The target was an antitoxin Xre/MbcA/ParS-like toxin-binding domain-containing protein from Comamonadaceae, possibly a single domain of it. Its binding site combined several helices, the loops beside them and the C-terminal tail.

Target sequence: MARPNDAHPPQVLTDLVQQIVMESGNPEGFNAEAWLQEWLAAPLPALGNRRPWDVLQEPEGLALVQATLLQIQKGSFA

Starting antibody Fv: VH: QVQLQESGPGLVKPSQTLSLTCSFSYFSLSKIGNIVGWIRQPSGKGLEWLAHINRDDDKFYNPSLKSRLTISKDTSKNQVSLKITSVTAADTAVYFCAREFPLLAGFDSWGQGTLVTVSS VL: DIQMTQSTSSLSASVGDRVTITCRASQSIGTYLNWYQQKPGKAVKLLIYWASRLQSGVPSRFSGSGSGTDYTLTISSLQQEDFATYFCQQFYTNPLTFGQGTKLEIK

Backbone model:
Amino acid sequence: MARPNDAHPPQVLTDLVQQIVMESGNPEGFNAEAWLQEWLAAPLPALGNRRPWDVLQEPEGLALVQATLLQIQKGSFA
Amino acid sequence: QVQLQESGPGLVKPSQTLSLTCSFSYFSLSKIGNIVGWIRQPSGKGLEWLAHINRDDDKFYNPSLKSRLTISKDTSKNQVSLKITSVTAADTAVYFCAREFPLLAGFDSWGQGTLVTVSS
Amino acid sequence: DIQMTQSTSSLSASVGDRVTITCRASQSIGTYLNWYQQKPGKAVKLLIYWASRLQSGVPSRFSGSGSGTDYTLTISSLQQEDFATYFCQQFYTNPLTFGQGTKLEIK
């Protein structure tokens, strides 16, 4: 049973999203955890159209998902 | 509130280098949450992304302009610059700089734009 | 490169109308799409990000939908201040590309 919307995201990813939000200069009303939940559930081109949540279940998956999230903050999408 | 302002030469002769500066306030490229980009719009036409730069000095260019573009930043002055070499009439446009918030993946604050005309 | 097509270049409407503006991508881009509003003499404004999410400070009469290749921006009850040009933009891959724009004019 796939439960990406029911599972708690790894804290290191939540902390990274929170850091990006704080350093962007105060985007009021932005919900970092909600954004992350939706991002984890959506297939990504950088992951071969796999959901980041599914990649997280694999060995070394956290490192790959974290690196992919860092590409978003750099402005590199492919 | 985030503010950006473009400055440029107004008029440039063909074959010369066009230089633009974006000055911004209330955010900094010393932080990972900010990206600055350049977008242009020829009169009565659509928007064309040119380049953007982040805190780490990663630079991304529109390949349609190939090696004619150079983007750079001066973090301490809150400035980003764009140069376009070998300009022609096709480079006549309003030039905008804009801030991108990476999690939105969108340009959420834009300058007013500066018109650059390439003419003899 | 991904081409973004807004098939309607100009659209006439009256205050109070429901208006739909469409955008099509030349390949699947998922939800990697933004909408912008441009008025002469004013800074361009981000309206919708990630295909359907409303930017802070944007009135709730604006909404976005779509996934894959076909996207819409909807204004549920058109106001006088909504007459502008609207652009979609993909961020699935570089180069970032915009639709040609749809100019919304008063009828």

At the start, the heavy chain lay against target I20, E23, F30 and W35, the light chain met target E38, W39 and P45, and both reached F77 in the tail. Residues are numbered sequentially along each chain, not by an antibody scheme. All structures and outcomes here were computed, not measured.

## Variant 1: heavy-chain E100Y

The heavy-chain swap E100Y, in CDR-H3, greatly improved predicted binding. The glutamate had only grazed target F77, whereas the tyrosine rested against target G75. Glycine leaves its backbone exposed, and a neutral ring probably covered it more easily than a carboxylate, which is costly to withdraw from water. This became the best design so far.

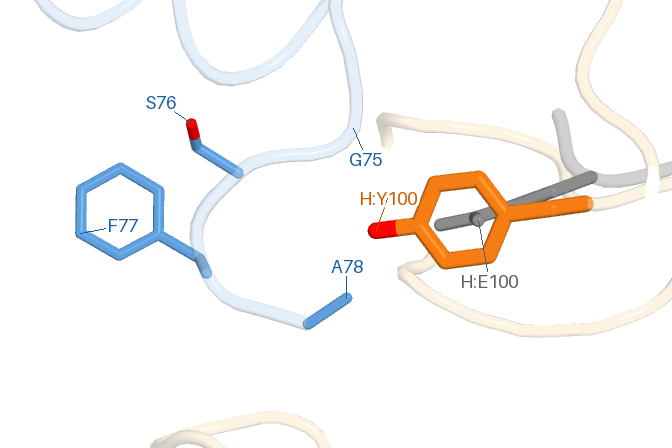
Heavy-chain E100Y beside target G75 to A78, with the old side chain gray, the new one orange and target residues blue. Throughout, dashed lines are the polar contacts of just the one model drawn; the text goes by what most predictions agree on, which may be fewer bonds.

## Variant 2: heavy-chain K31T

With heavy-chain K31T in CDR-H1, the design ranked lower. Threonine made fuller contact with target E23 than lysine had, but offered that acid no positive charge, which may explain the result. Heavy-chain L103 also lost target F30. Lysine stayed.

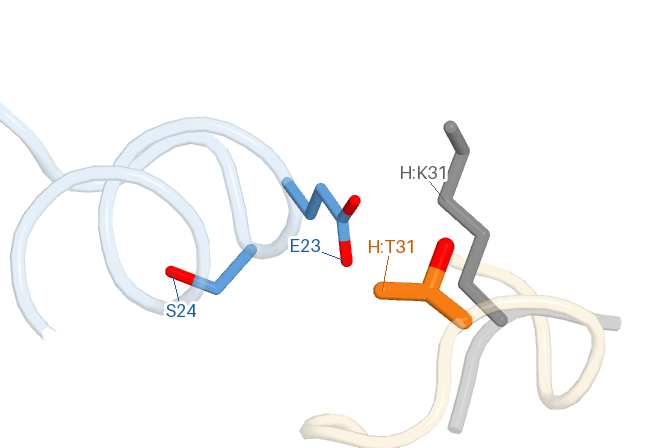
Heavy-chain K31T near target E23 and S24.

## Variant 3: heavy-chain G33R and F60D

Heavy-chain G33R and F60D together weakened the modelled interaction and were dropped. Position 33 lost its backbone hydrogen bond to target S24. In CDR-H2, the phenylalanine had covered target K74, G75 and S76, while aspartate only brushed the tail. Either loss could have been responsible.

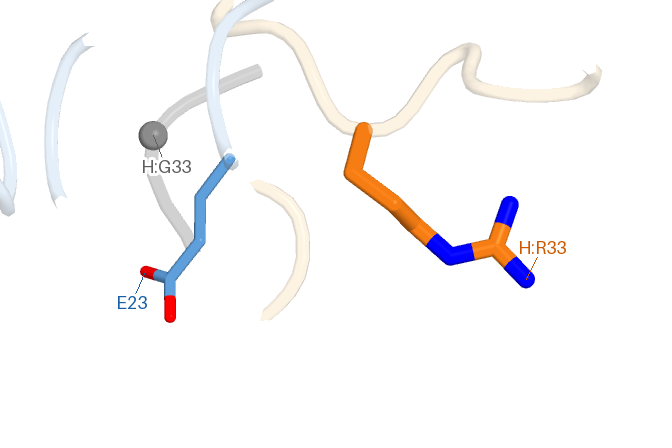
Heavy-chain G33R near target E23, with the old binder overlaid on the new pose.

## Variant 4: light-chain Y49D and L96H

Light-chain Y49D in the framework and L96H in CDR-L3 came out behind in the prediction. Histidine engaged target F77 more than leucine had, but aspartate gave up the tyrosine's contact with target F30. Losing that aromatic pairing may have outweighed the gain, and neither swap was kept.

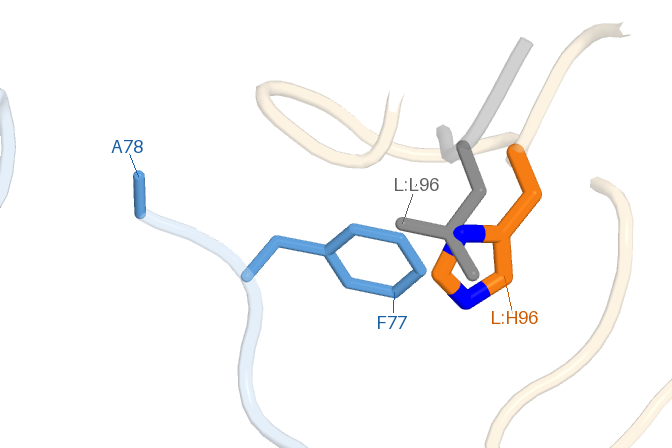
Light-chain L96H beside target F77 and A78.

## Variant 5: heavy-chain 32 and 100, light-chain 56 and 96

Combining heavy-chain I32A and Y100Q with light-chain S56Y and L96T reduced predicted binding. The light-chain tyrosine hydrogen-bonded to target E28, and the threonine met F77. However, alanine lost most of isoleucine's contact with target Q73 and K74, and glutamine left G75. The heavy-chain losses plausibly dominated, and the set was discarded.

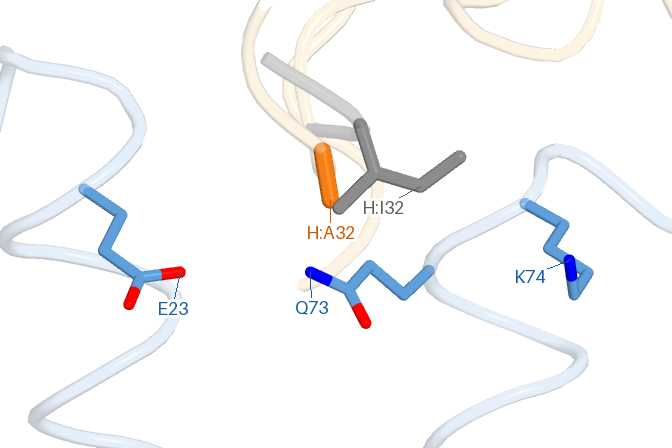
Heavy-chain I32A among target E23, Q73 and K74.

## Variant 6: heavy-chain F60D and P102L

The variant carrying heavy-chain F60D and P102L ranked far lower. Leucine retained proline's contacts with target I72 and Q73, but aspartate again failed to cover the tail. The antibody shifted, and heavy-chain H52 and N54 lost their hydrogen bonds to the target backbone, suggesting wider disruption of CDR-H2. Both swaps were rejected.

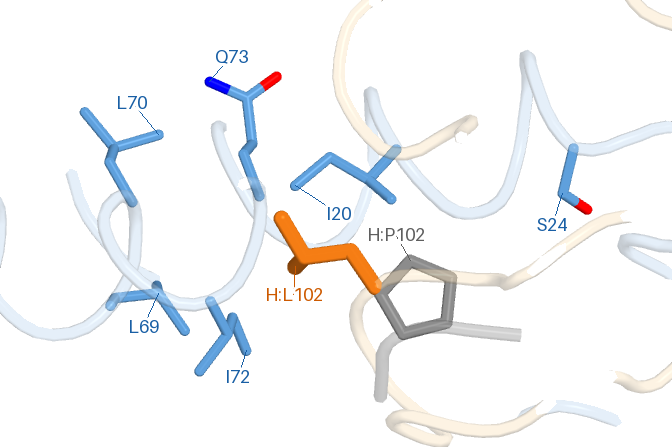
Heavy-chain P102L with target I20, I72, Q73 and neighbours.

## Variant 7: heavy-chain Y100F, light-chain S56T

Heavy-chain Y100F with light-chain S56T was expected to be a weaker binder and was set aside. In a shifted pose, the ring lacking its hydroxyl met target F77 instead of G75, and threonine lost serine's faint contact with target E28. The hydroxyl may have helped orient the ring, though its effect was not isolated.

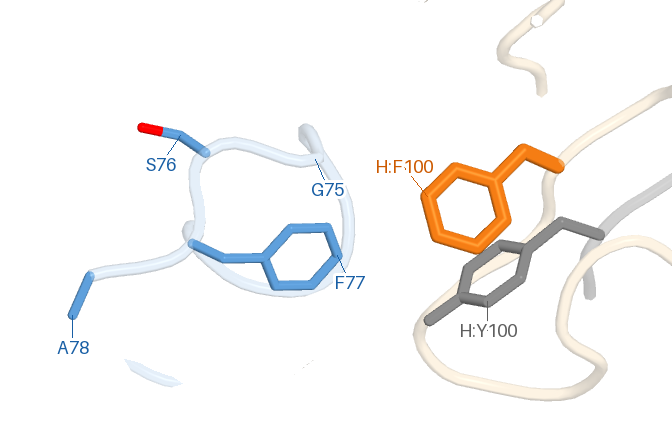
Heavy-chain Y100F alongside target G75 to A78.

## Variant 8: light-chain Y92W and N94F

With light-chain Y92W and N94F, both in CDR-L3, the modelled interaction got stronger. Tryptophan kept tyrosine's contact with target P45. Asparagine had scarcely reached target F77, whereas phenylalanine lay along G75 through A78, making better coverage of the tail a likely explanation. Both swaps entered the best design so far.

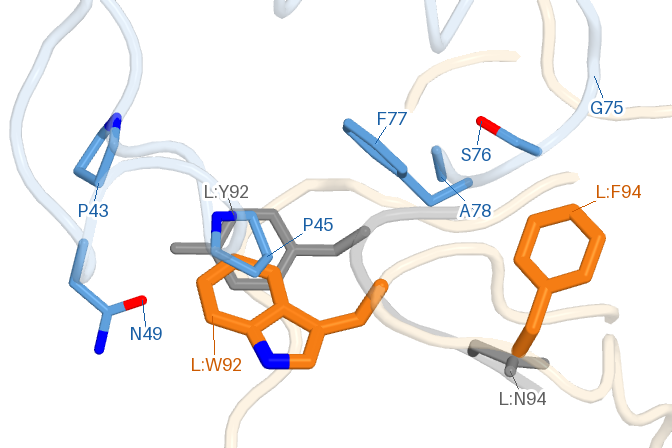
Light-chain Y92W and N94F near target P45 and G75 to A78.

## Variant 9: heavy-chain I32L, light-chain F94N

Predicted binding was reduced by heavy-chain I32L paired with light-chain F94N. Isoleucine had by now reached target Q19, I20, E23 and Q73, with backbone hydrogen bonds to the last two; leucine met only Q73 and K74. Asparagine touched just F77 in the tail. Both positions thus covered less target, and the pair was dropped.

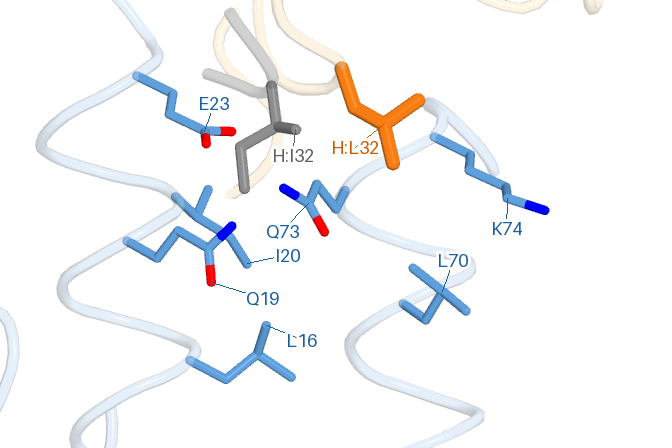
Heavy-chain I32L amid target Q19, I20, E23, Q73 and K74.

## Variant 10: heavy-chain Y100L, light-chain Y32V

Heavy-chain Y100L and light-chain Y32V left predicted binding essentially unchanged and were not adopted. Leucine skimmed target G75, as tyrosine did in this background. In CDR-L1, valine traded contacts with target P43, L44 and P45 for one with A78. New contacts between light-chain F91 and the tail may have compensated.

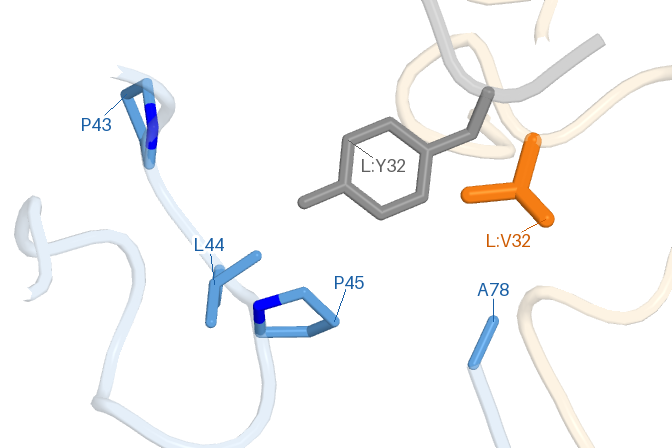
Light-chain Y32V with target P43, L44, P45 and A78.

## Variant 11: heavy-chain 32, 60 and 102, light-chain 92

Heavy-chain I32P, F60Y and P102G, together with light-chain W92Y, came out far behind in the prediction. Position 32 lost its backbone hydrogen bonds and kept only target E23, perhaps because proline lacks an amide hydrogen and constrains the loop. Heavy-chain Y60 held only target S76, and G102 hardly reached I72 and Q73, although light-chain Y92 still met P45. No single swap could be blamed, and none was kept.

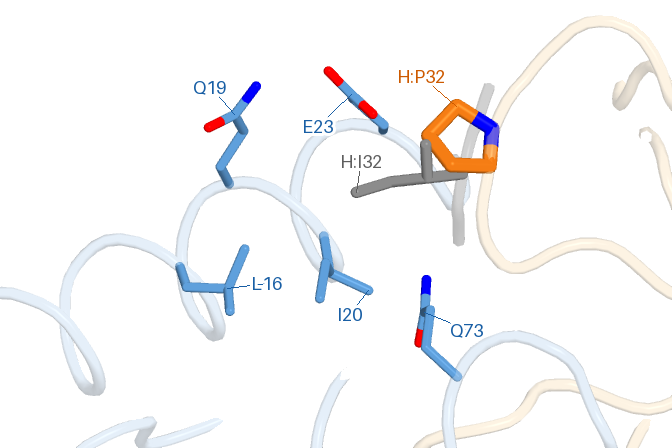
Heavy-chain I32P near target Q19, I20, E23 and Q73.

## Variant 12: heavy-chain 32, 54 and 60, light-chain 56

The design ranked far lower with heavy-chain I32H, N54W and F60Q plus light-chain S56R, and it was discarded. The original residues had contacted the target helix around I20, the K74 to S76 stretch and E28. The variant could not be placed reliably on the target, so its contacts offered no explanation.

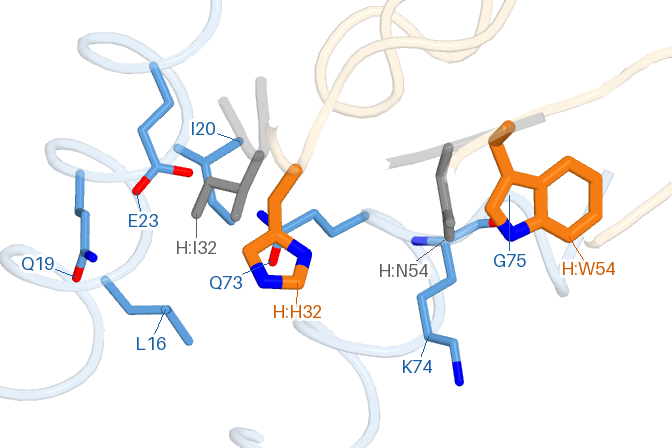
Heavy-chain I32H and N54W with target I20, E23 and Q73 to G75.

## Variant 13: heavy-chain F60G, light-chain F94L

Heavy-chain F60G with light-chain F94L sharply reduced predicted binding. The swaps removed two rings that together had covered target K74 through A78. That coverage may have anchored the tail, but the new pose was too uncertain to interpret. Both phenylalanines stayed.

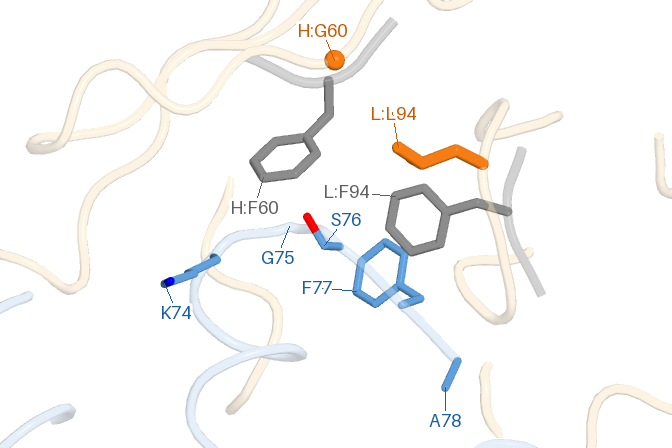
Light-chain F94L and heavy-chain F60G around target K74 to A78.

## Variant 14: heavy-chain F60Y

On its own, heavy-chain F60Y ranked about level with the best design so far and was not adopted. Tyrosine lost target K74 but still covered G75 and S76, suggesting that the ring mattered more than the added hydroxyl.

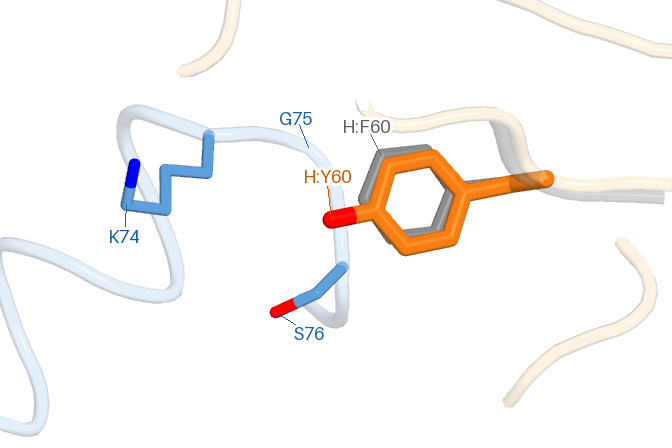
Heavy-chain F60Y beside target K74, G75 and S76.

## Variant 15: heavy-chain 32 and 102, light-chain 94 and 96

Heavy-chain I32L and P102G, together with light-chain F94N and L96I, came out ahead in the prediction. The pose moved: heavy-chain L32 kept target I20 and Q73, and G102 replaced proline's packing with a backbone hydrogen bond to Q73, which heavy-chain G33 also bonded. Light-chain N94 covered less tail than phenylalanine, but I96 and heavy-chain W49 gained contact with target F77.

Since I32L and F94N had ranked lower in variant 9, P102G, L96I or both made the difference, perhaps by letting the loops settle differently. All four swaps entered the best design so far.

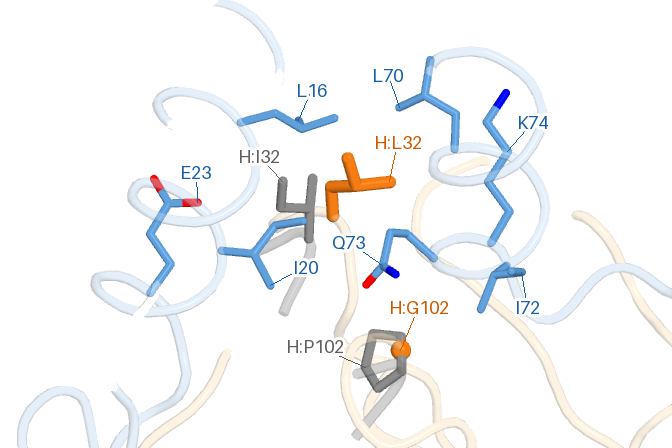
Heavy-chain I32L and P102G near target I20, E23 and I72 to K74.

## Variant 16: light-chain Y32M and I96N

The modelled interaction became much weaker with light-chain Y32M and I96N, which were rejected. Methionine lost tyrosine's contact with target P45. Asparagine still met target F77, but its polar amide probably suited that ring less than isoleucine did. The antibody also moved, breaking the bond between heavy-chain G33 and target Q73.

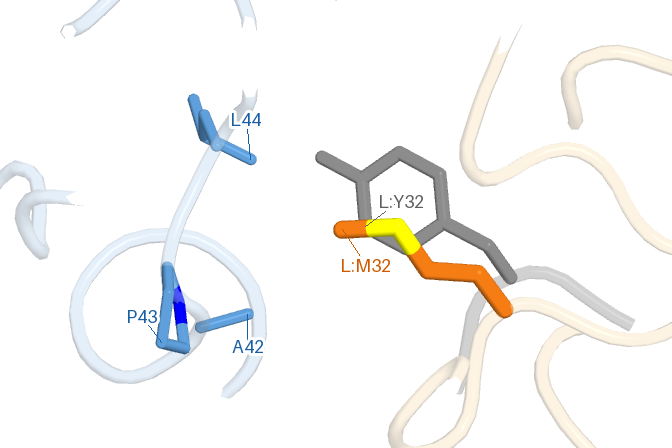
Light-chain Y32M near target A42, P43 and L44, with the old binder overlaid on the new pose.

## Variant 17: light-chain W92Y

Predicted binding was about the same after light-chain W92Y. Tyrosine kept target P45 and A78, lost A46 and added a hydrogen bond between its backbone and that of A78. Either ring appeared adequate, and tryptophan remained.

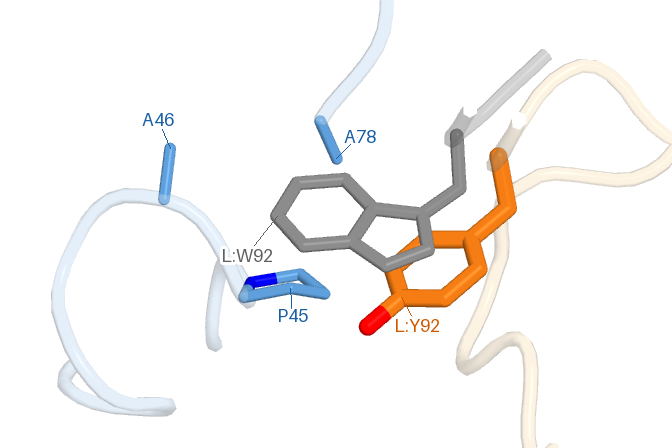
Light-chain W92Y against target P45, A46 and A78.

## Variant 18: heavy-chain F60Y

In this newer background, heavy-chain F60Y made no appreciable difference to the ranking. Both rings covered target G75, S76 and F77. Tyrosine added a hydrogen bond to S76, which may merely have replaced one with water. Phenylalanine was retained.

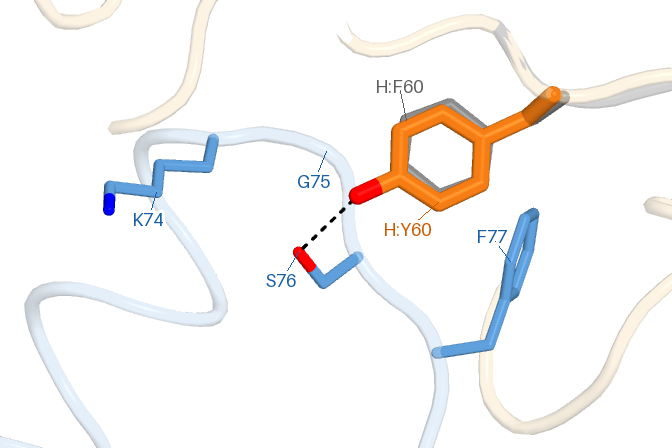
Heavy-chain F60Y alongside target K74 to F77.

## The final design

Variant 15 was the best overall and ranked far above the start. It carried heavy-chain I32L, E100Y and P102G with light-chain Y92W and L96I, and its interface was predicted with confidence.

Final sequence: VH: QVQLQESGPGLVKPSQTLSLTCSFSYFSLSKLGNIVGWIRQPSGKGLEWLAHINRDDDKFYNPSLKSRLTISKDTSKNQVSLKITSVTAADTAVYFCARYFGLLAGFDSWGQGTLVTVSS VL: DIQMTQSTSSLSASVGDRVTITCRASQSIGTYLNWYQQKPGKAVKLLIYWASRLQSGVPSRFSGSGSGTDYTLTISSLQQEDFATYFCQQFWTNPITFGQGTKLEIK

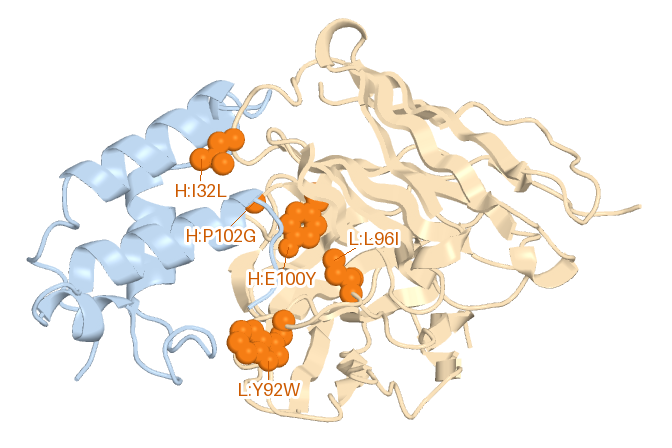
The final complex, with the target pale blue, the binder pale orange and side chains that differ from the start as orange spheres.

## What the target wanted

The predictions favored a largely nonpolar surface around the target's tail. This meant phenylalanine or tyrosine at heavy-chain 60, tryptophan or tyrosine at light-chain 92 against target P45, and light-chain F94 or, in the final pose, I96 beside target F77. At heavy-chain 100, tyrosine was strongly preferred to glutamate, and leucine was tolerated in one pairing.

Along the helices, the favored design placed heavy-chain L32, F101 and L103 against target I20, with the latter two also reaching F30 and W35, respectively. Heavy-chain G33 and G102 offered backbone hydrogen bonds to target Q73, while H52 and N54 bonded the adjoining target backbone. Heavy-chain K31 and light-chain R53 supplied positive charge to target E23 and E38.

The predictions disfavored threonine at heavy-chain 31. They also disfavored combinations that removed the ring at heavy-chain 60, put alanine, proline or histidine at heavy-chain 32, or made light-chain 96 polar, although those swaps were never assessed alone.